The target is the acyl-CoA-binding protein from Mycenaceae.

Target sequence: MAKEKFEAATEIAKNLPRHASLKRSGDDALYLYGYYMQATAGDNNTPRPGASLKAKWDAWNSAKGTPKEKACTMYVERVVKILTAAGDPESKRYLAQIEAAK

Starting antibody Fv, numbered sequentially along each chain: VH: QVQLVQSGAEVKKPGSSVKVSCKASGGSSFSELVSWVRQAPGQGLEWMGGIHIIFQKANYAQKFQGRVTITADESSAYMELSSLRSEDTAVYYCATPDEDDTWNTPAYWGQGTLVTVSS VL: DIQMTQSPSTLSASVGDRVTITCRASQNISSYLAWYQQKPGKAPNLLIYKASTLQTGVPSRFSGSGSGTEFTLTISSLQPDDLATYYCQQNKNLYTFGQGTKVEVK

The two are predicted to dock like this:
């Protein structure tokens, strides 16, 4: 289901910065952050911070209005896109892990 | 990289409250989390709670639930502990992780603030 | 709450010795484990995070291992500067420190 696949994808995403064959862009990182926050906390109704925190806040705010279940799907689809583009054996194992999640 | 500067030492009476401040210096900011950790004399480290600055949600260790309030923005954080007792005598530290969004391990620590609770 | 238990509480060793400190979690914390060094009068200093990743600037004689419930900090050859108290800390669910291990000169 979407929740189980989302949980698997979030665990996999924590390993993406360490994965030598993956080049995770700043846009991917912010997209995943925004939909993670939308999926887990819902709409952003907080004050916008200054300094380096603006970008993360803006990413979450841009997901505003997305139902939590759909936010899970958006997150999972982006992780799958990143892994599919990488295409190496480790990424293929991660893809199988997401697909098998109940 | 970020330097955290805390408010000065305080001496308090039992039953009162204390509010300790922590500021990111030099135009820097915290990452998205700030933690508060205390250490009584001769004792180990004890996590009290922390706040997620973007979400504006604080979480507290069960032991301090109801007595501690943590607030923050990107450059200033505050911890208030109420109904003080002599066992609250400790050094209080603030800490923030690197901007690594994966693991949220406290990496940069303030210098500590001694709070002494005595009659 | 996840409880963290360190052993030993105090460890006496000579300069040059290999030192091993263990930390046990009350439940599976995957690799959400950090090690800190603290000297008297100073804030804790992060040594290792993600169970085995060395923080920038930390000497390579420090290493961490383990996952799940049992973790080890190793100092391959103890130096005088390494005399301190060491704490493990989990951050799988909130944050909890171990009680600390004081390393003393024999």
């Amino acid at each position: 289901m979407a929740k189980e696949k989302f949980e698997a994808a979030t665990e996999i995403a924590k390993n993406l910065p360490r994965h030598a064959s993956l080049k995770r862009s700043g846009d991917d990182a912010l997209y995943l952050y925004g939909y993670y926050m939308q999926a887990t906390a819902g709409d952003n109704n907080t004050p916008r911070p200054g300094a380096s925190l603006k970008a993360k806040w803006d990413a979450w705010n841009s997901a505003k209005g997305t139902p939590k279940e759909k936010a899970c799907t958006m997150y999972v689809e982006r992780v799958v896109k990143i892994l599919t583009a990488a295409g190496d054996p480790e990424s293929k194992r991660y893809l199988a892990q997401i697909e098998a999640a109940k | 990289q970020v330097q955290l500067v805390q408010s000065g030492a305080e001496v308090k009476k039992p039953g009162s409250s204390v509010k300790v401040s922590c500021k990111a210096s030099g135009g820097s900011s915290f990452s998205e989390l700030v933690s508060w950790v205390r250490q009584a004399p001769g004792q180990g480290l004890e996590w009290m709670g922390g706040i997620h600055i973007i979400f504006q949600k604080a979480n507290y260790a069960q032991k301090f639930q109801g007595r501690v309030t943590i607030t923050a923005d990107e450059s200033s954080a505050y911890m208030e502990l109420s109904s003080l007792r002599s066992e609250d005598t400790a050094v209080y530290y603030c800490a923030t992780p690197d901007e690594d969004d994966t693991w949220n391990t406290p990496a940069y620590w303030g210098q500590g603030t001694l709070v002494t609770v005595s009659s | 709450d996840i409880q963290m238990t360190q052993s030993p509480s105090t460890l006496s060793a000579s300069v040059g010795d290999r030192v091993t400190i263990t930390c046990r979690a009350s439940q599976n914390i995957s690799s959400y484990l950090a090690w800190y060094q603290q000297k008297p009068g100073k804030a804790p200093n992060l040594l290792i995070y993600k169970a085995s990743t060395l923080q920038t600037g930390v000497p390579s004689r420090f290493s961490g291992s383990g996952s799940g419930t049992e973790f080890t900090l190793t100092i391959s050859s103890l130096q005088p500067d390494d005399l301190a108290t060491y704490y493990c800390q989990q951050n799988k669910n909130l944050y909890t420190f171990g009680q600390g291990t004081k390393v003393e000169v024999k």

Every structure and effect on binding described here is computed, so each is a plausible estimate and not a measurement.

## Design 1

Heavy-chain Ile53, in CDR-H2, rests against target Leu53. What does p.Ile53Arg do here?

The design is inferior to the start by the score. Arginine still meets target Leu53, but heavy-chain Ser29 loses its hydrogen bond to target Ser52, and heavy-chain Ile54 and Glu74 lose their packing against target Lys56 and Gly50, respectively. The long, charged side chain probably disturbs the surrounding fit.

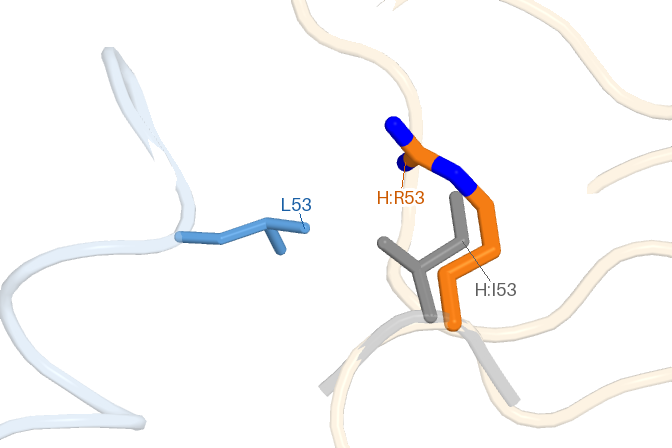
Heavy-chain p.Ile53Arg beside target Leu53, with the old side chain gray, the new one orange and the target blue. Only one of the repeated predictions is pictured each time, with dashes for its possible hydrogen bonds; only those that persist from model to model count as bonds in the text.

## Design 2

Heavy-chain Ser29, in CDR-H1, hydrogen-bonds to target Ser52. How does p.Ser29Arg fare?

It is predicted to be severely damaging. No reliable bound arrangement emerges, so new contacts cannot be assigned. Arginine may be too large to sit where serine approaches this target loop.

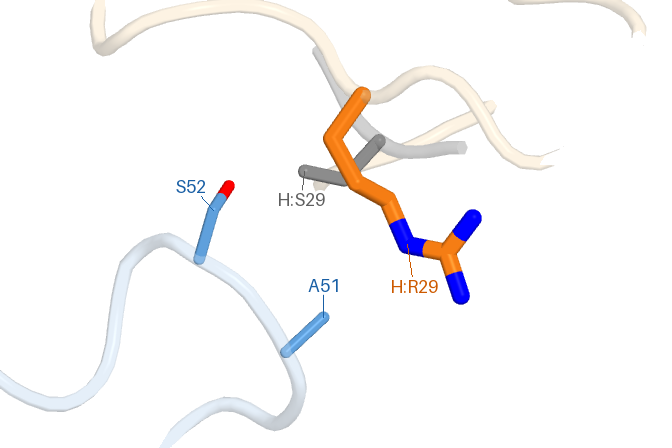
Heavy-chain p.Ser29Arg with target Ala51 and Ser52.

## Design 3

Heavy-chain His52, in CDR-H2, only grazes target Tyr33 and Met37. What follows from p.His52Leu?

The substitution is predicted to be tolerated, without benefit, and is not kept. Leucine finds no consistent partner, while framework residue Glu74 of the heavy chain gains contact with target Leu53. The histidine apparently contributes little.

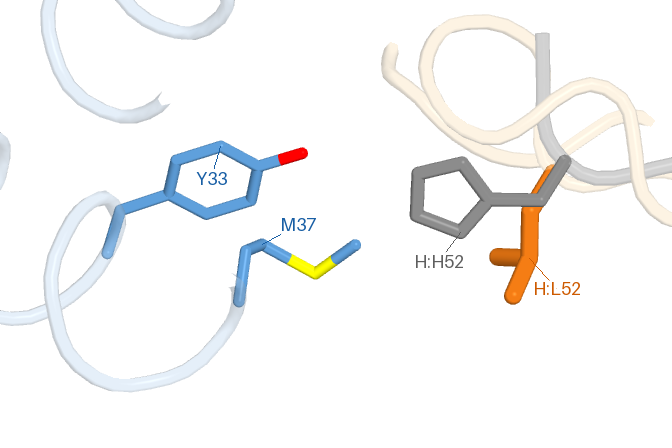
Heavy-chain p.His52Leu with target Tyr33 and Met37.

## Design 4

Light-chain Thr53, in CDR-L2, lies just within reach of target Arg18. Does p.Thr53Asn make a difference?

By the score, this design is level with the start, which remains the running best. Asparagine brushes the same arginine, and exchanging small polar residues at the rim probably changes little.

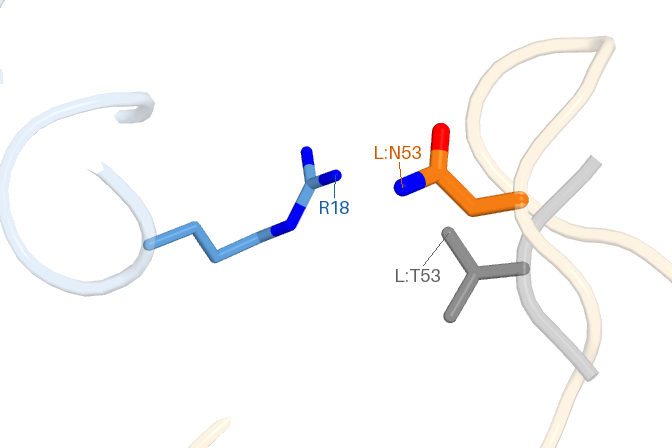
Light-chain p.Thr53Asn with target Arg18.

## Design 5

Heavy-chain Ser31, in CDR-H1, makes glancing contact with target Leu53. What happens with p.Ser31Gly?

The result is far inferior by the score, and the antibody cannot be placed with confidence. So faint a contact does not explain the drop. Glycine may loosen the loop that presents heavy-chain Ser29 and Glu32.

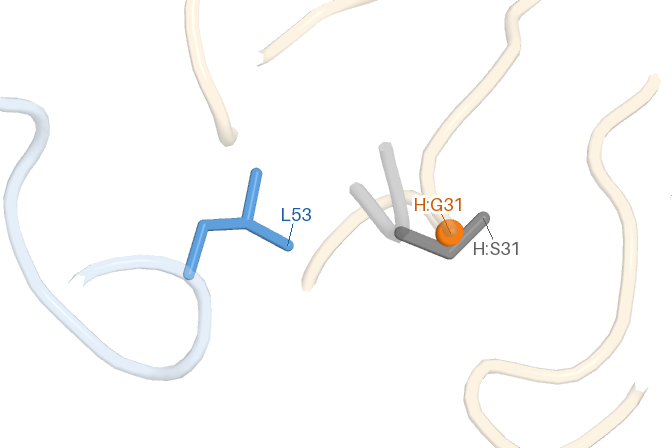
Heavy-chain p.Ser31Gly with target Leu53.

## Design 6

Heavy-chain Glu32, in CDR-H1, lies against target Tyr33, hydrogen-bonds to it and forms a salt bridge with target Lys56. Light-chain Tyr32, in CDR-L1, hydrogen-bonds to target Lys14. What comes of heavy-chain p.Glu32Asp + light-chain p.Tyr32Trp?

The pair is predicted to be severely damaging and leaves the complex uncertain. Aspartate keeps the charge but may fall short of glutamate's partners, while tryptophan adds bulk and lacks the hydroxyl. Either could be responsible.

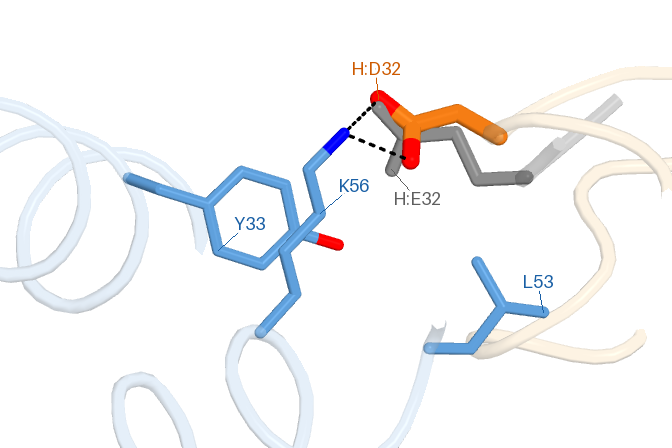
Heavy-chain p.Glu32Asp with target Tyr33, Leu53 and Lys56.

## Design 7

Heavy-chain Phe30, in CDR-H1, only skims target Leu53. How does p.Phe30Arg compare with the running best?

It is far inferior by the score, with no dependable placement on the target. Direct contact offers little explanation. The ring may support the loop's shape, a role a charged side chain would fill poorly.

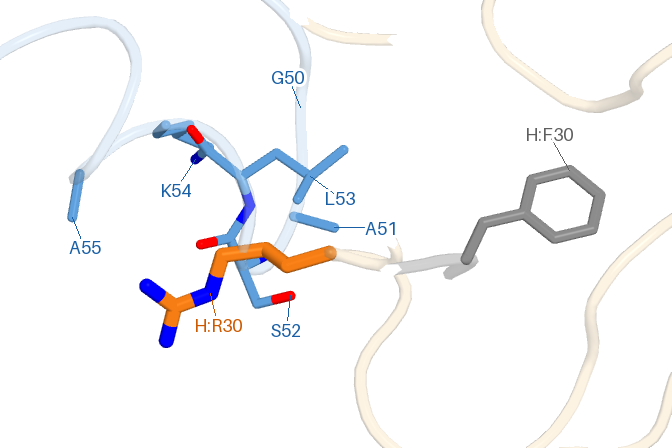
Heavy-chain p.Phe30Arg, overlaid on the earlier design's pose, with target Gly50 through Ala55.

## Design 8

Heavy-chain Glu32 engages target Tyr33 and Lys56, and heavy-chain Ile53 leans on target Leu53. What is the effect of heavy-chain p.Glu32Gln + p.Ile53Phe?

Together they are predicted to be highly damaging, and no trustworthy complex results. Neutral glutamine cannot form the salt bridge, and phenylalanine may crowd the target leucine, but their effects cannot be separated.

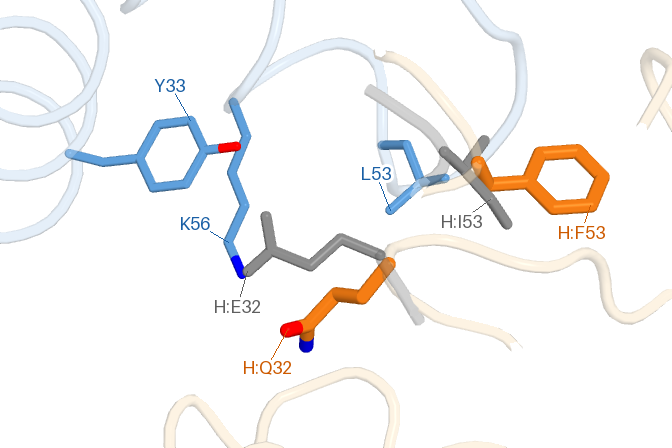
Heavy-chain p.Glu32Gln + p.Ile53Phe, overlaid on the earlier design's pose, with target Tyr33, Leu53 and Lys56.

## Design 9

Light-chain Tyr32 forms a hydrogen bond with target Lys14. What does p.Tyr32Glu bring?

This design is inferior by the score. Glutamate makes a salt bridge with target Lys14, but also sits near the negative charge of target Glu11. That repulsion, perhaps with the loss of the ring, probably outweighs the new attraction.

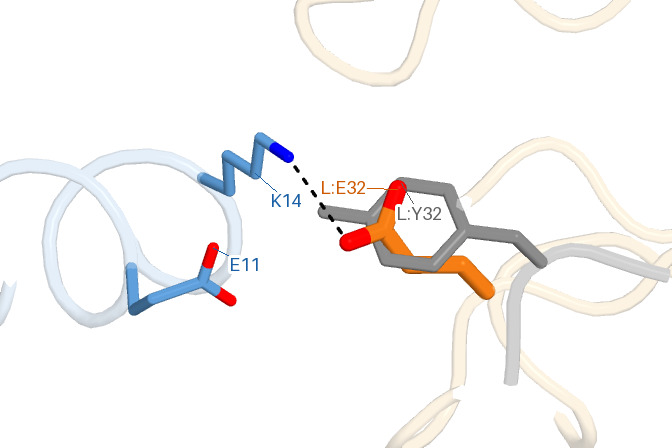
Light-chain p.Tyr32Glu with target Glu11 and Lys14.

## Design 10

Heavy-chain Glu32 bonds with target Tyr33 and Lys56, while heavy-chain Glu99, in CDR-H3, hydrogen-bonds to target Ser52. How does heavy-chain p.Glu32Asp + p.Glu99Thr turn out?

By the score it is far inferior, and its bound position is unresolved. Both designs containing this aspartate fare badly, which suggests that glutamate's reach matters, although neither tests the substitution alone.

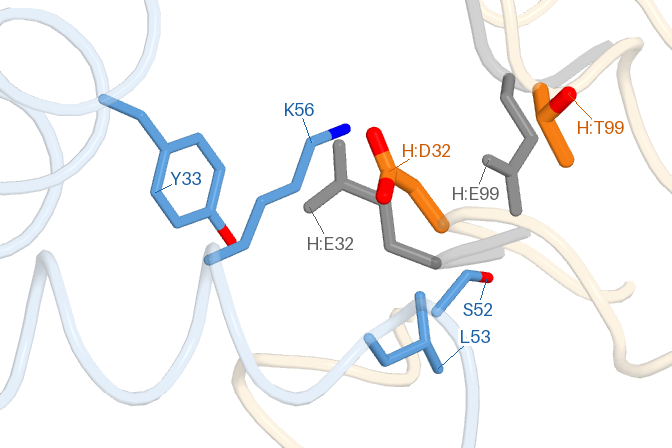
Heavy-chain p.Glu32Asp + p.Glu99Thr, overlaid on the earlier design's pose, with target Tyr33, Ser52, Leu53 and Lys56.

## Design 11

Heavy-chain Ile53 makes a hydrophobic contact with target Leu53. What results from heavy-chain p.Ile53Leu?

It is predicted to be damaging, so the start is still the running best. The contact survives and light-chain Tyr49 gains a hydrogen bond to target Arg18, but heavy-chain Glu99 loses its bond to target Ser52. Since leucine and arginine both fall short, isoleucine's beta-branched shape probably matters beyond its hydrophobicity.

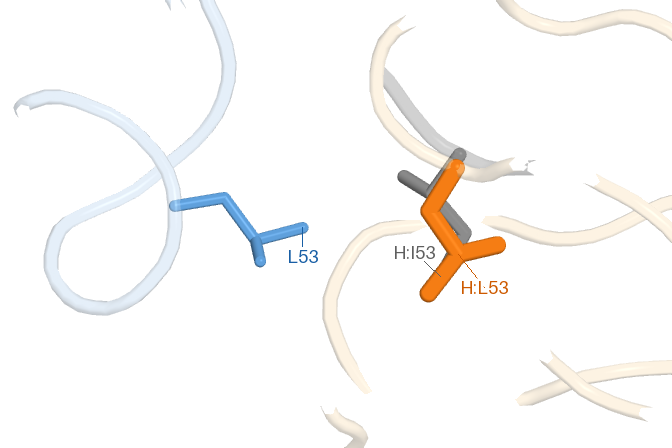
Heavy-chain p.Ile53Leu with target Leu53.

## Design 12

Heavy-chain Ile54, in CDR-H2, sits among target Tyr33, Leu53, Lys56, Trp57 and Trp60, and its backbone hydrogen-bonds to target Thr46. What does p.Ile54Tyr do?

The design is far inferior by the score and yields no convincing complex. This largely hydrophobic pocket probably lacks room for a ring tipped with a hydroxyl.

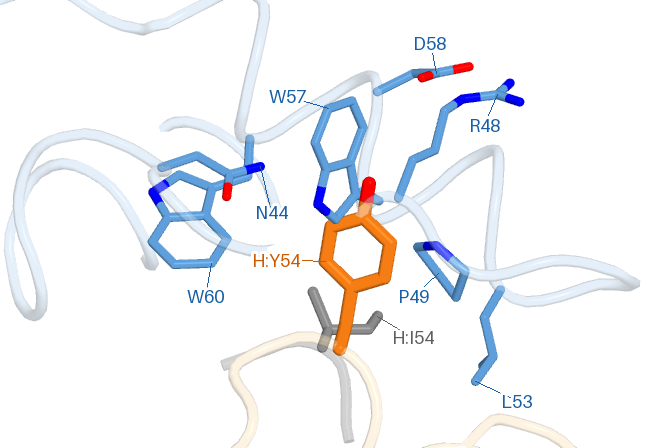
Heavy-chain p.Ile54Tyr, overlaid on the earlier design's pose, with target residues including Pro49, Leu53, Trp57 and Trp60.

## Design 13

Heavy-chain Thr102, in CDR-H3, rests on target Lys14, whereas light-chain Asn93, in CDR-L3, has no regular target partner. What follows from heavy-chain p.Thr102Leu + light-chain p.Asn93Pro?

The pair is predicted to be advantageous, and both substitutions enter the running best. Leucine keeps the lysine contact, and proline makes no lasting contact. Heavy-chain Glu74 gains packing against target Leu53, while heavy-chain Glu99 loses its hydrogen bond to target Ser52. Leucine may better suit the lysine's hydrocarbon stem, or proline may stiffen its loop, but neither can be credited alone.

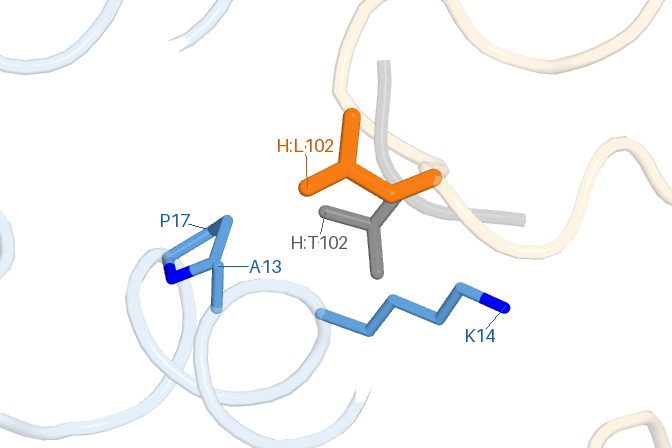
Heavy-chain p.Thr102Leu with target Ala13, Lys14 and Pro17.

## Design 14

Heavy-chain Asp100, in CDR-H3, lightly brushes target Pro17. How does p.Asp100Asn fare?

It roughly matches the running best by the score and is not kept. Asparagine has no settled target contact. Heavy-chain Trp103 gains a hydrogen bond to the backbone of target Lys14, and light-chain Tyr32 settles against target Glu11, without net benefit. The aspartate's charge seems dispensable.

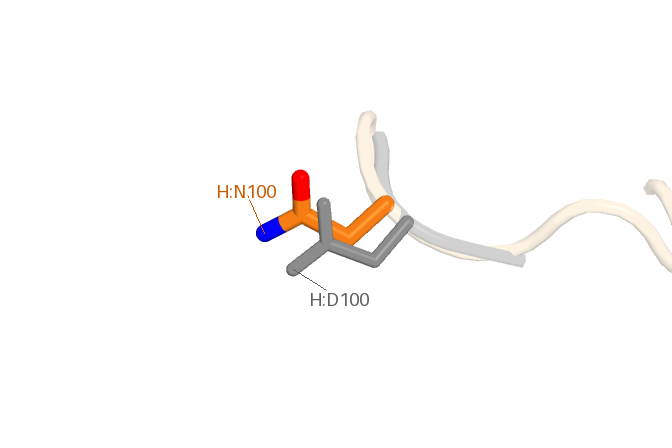
Heavy-chain p.Asp100Asn, with no target residue near enough to draw.

## Design 15

Heavy-chain Pro106, in CDR-H3, has no persistent target contact, and light-chain Thr53 grazes target Arg18. What comes of heavy-chain p.Pro106Leu + light-chain p.Thr53Ser?

The combination is predicted to be tolerated, leaving the running best unchanged. Neither new residue consistently reaches the target, though light-chain Tyr32 again meets target Glu11. Both positions appear peripheral.

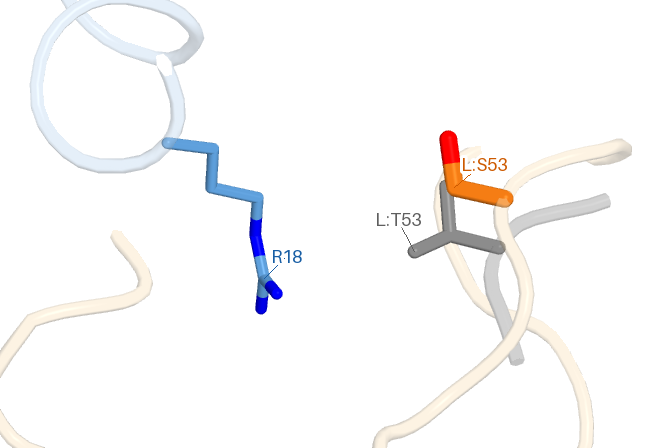
Light-chain p.Thr53Ser with target Arg18.

## Design 16

Heavy-chain Pro106 lacks a regular partner on the target. What does p.Pro106Leu do by itself?

By the score it makes no real difference, and it is not carried forward. Leucine also lacks a partner, and the contact between light-chain Tyr32 and target Glu11 recurs. The previous pair is therefore unlikely to hide a gain cancelled by a loss.

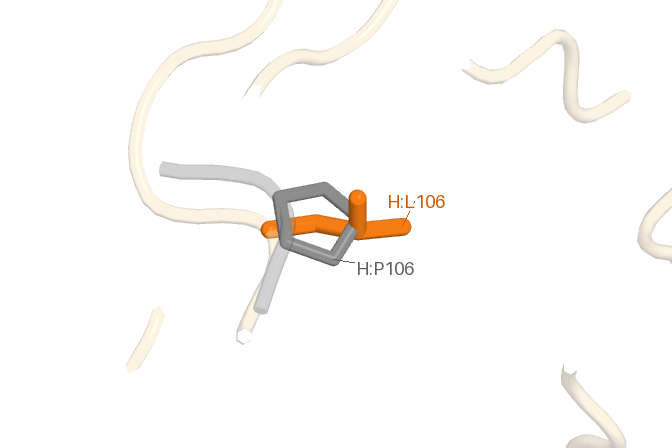
Heavy-chain p.Pro106Leu, with no target residue within drawing range.

## Design 17

Heavy-chain Phe55, in CDR-H2, lies across target Met37, Ala41 and Trp60. What is the effect of p.Phe55Lys?

The design is far superior by the score and becomes the running best. Lysine retains contact with target Met37 and Trp60, gives up Ala41 and shows no new salt bridge, so the contacts do not explain the gain. Possibly its slim, flexible stem fits this surface more easily than a rigid ring, while its charged tip stays in water.

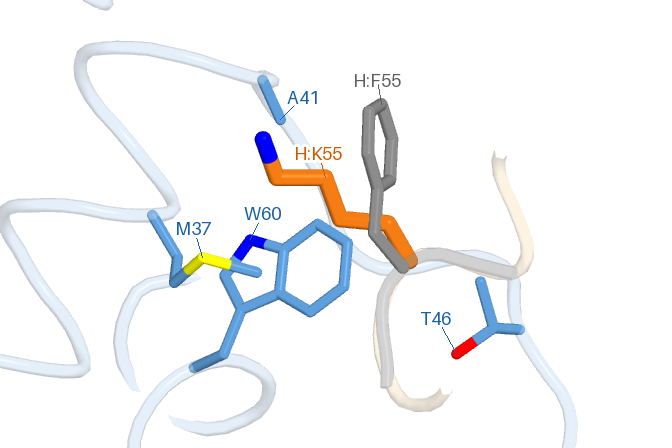
Heavy-chain p.Phe55Lys with target Met37, Ala41, Thr46 and Trp60.

## Design 18

Heavy-chain Lys55 lies along target Met37 and Trp60, and heavy-chain Leu102 rests against target Lys14. How does heavy-chain p.Lys55Tyr + p.Leu102Ser compare?

The pair is predicted to be damaging and is not kept. Tyrosine touches target Met37, Ala41 and Trp60, as phenylalanine does, while serine scarcely reaches target Lys14. The return of a ring, the reduced packing or both may account for the decline.

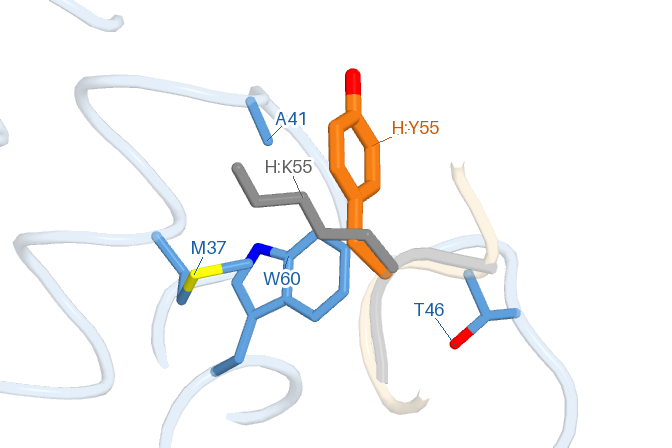
Heavy-chain p.Lys55Tyr with target Met37, Ala41, Thr46 and Trp60.

## What the target asks of a binder

The best overall is Design 17, far superior to the start by the score and with a confidently predicted interface. It carries heavy-chain p.Phe55Lys + heavy-chain p.Thr102Leu + light-chain p.Asn93Pro.

Final sequence: VH: QVQLVQSGAEVKKPGSSVKVSCKASGGSSFSELVSWVRQAPGQGLEWMGGIHIIKQKANYAQKFQGRVTITADESSAYMELSSLRSEDTAVYYCATPDEDDLWNTPAYWGQGTLVTVSS VL: DIQMTQSPSTLSASVGDRVTITCRASQNISSYLAWYQQKPGKAPNLLIYKASTLQTGVPSRFSGSGSGTEFTLTISSLQPDDLATYYCQQNKPLYTFGQGTKVEVK

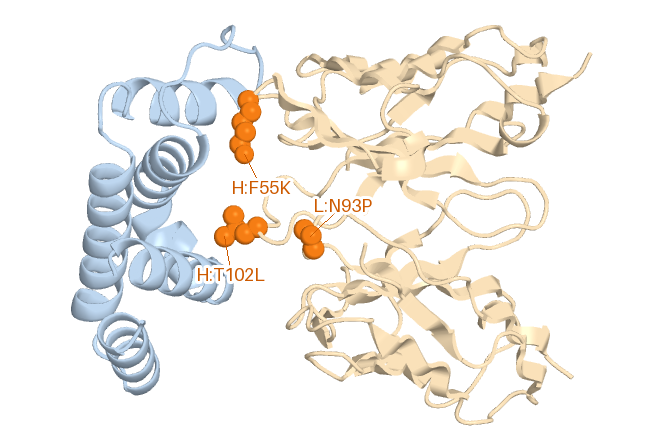
The final complex, with the target pale blue, the binder pale orange and side chains that differ from the start as orange spheres.

The predictions favor an interface centered on heavy-chain CDR-H2, with Ile54 in the pocket of target Tyr33, Leu53, Lys56, Trp57 and Trp60, and Ile53 against target Leu53. At heavy-chain position 55, they prefer lysine to an aromatic ring over target Met37 and Trp60.

Around this core, they favor keeping the heavy chain's polar contacts: small Ser29 at target Ser52, long, acidic Glu32 at target Tyr33 and Lys56, and Glu74 at the backbone of target Gly50, though that glutamate is never varied. Heavy-chain Phe30 and Ser31 seem worth preserving despite their faint contacts.

At target Lys14, the favored design offers the hydrophobic surfaces of heavy-chain Leu102 and Trp103, although any benefit of the leucine is inseparable from light-chain Pro93. Neutral light-chain Tyr32 hydrogen-bonds to both target Glu11 and Lys14, and light-chain Lys50 to target Asn15.

The predictions argue against enlarging or reshaping the CDR-H2 isoleucines, putting arginine or glycine at the CDR-H1 sites where they are tried, placing an acid beside target Glu11 and, less certainly, shortening or neutralizing heavy-chain Glu32.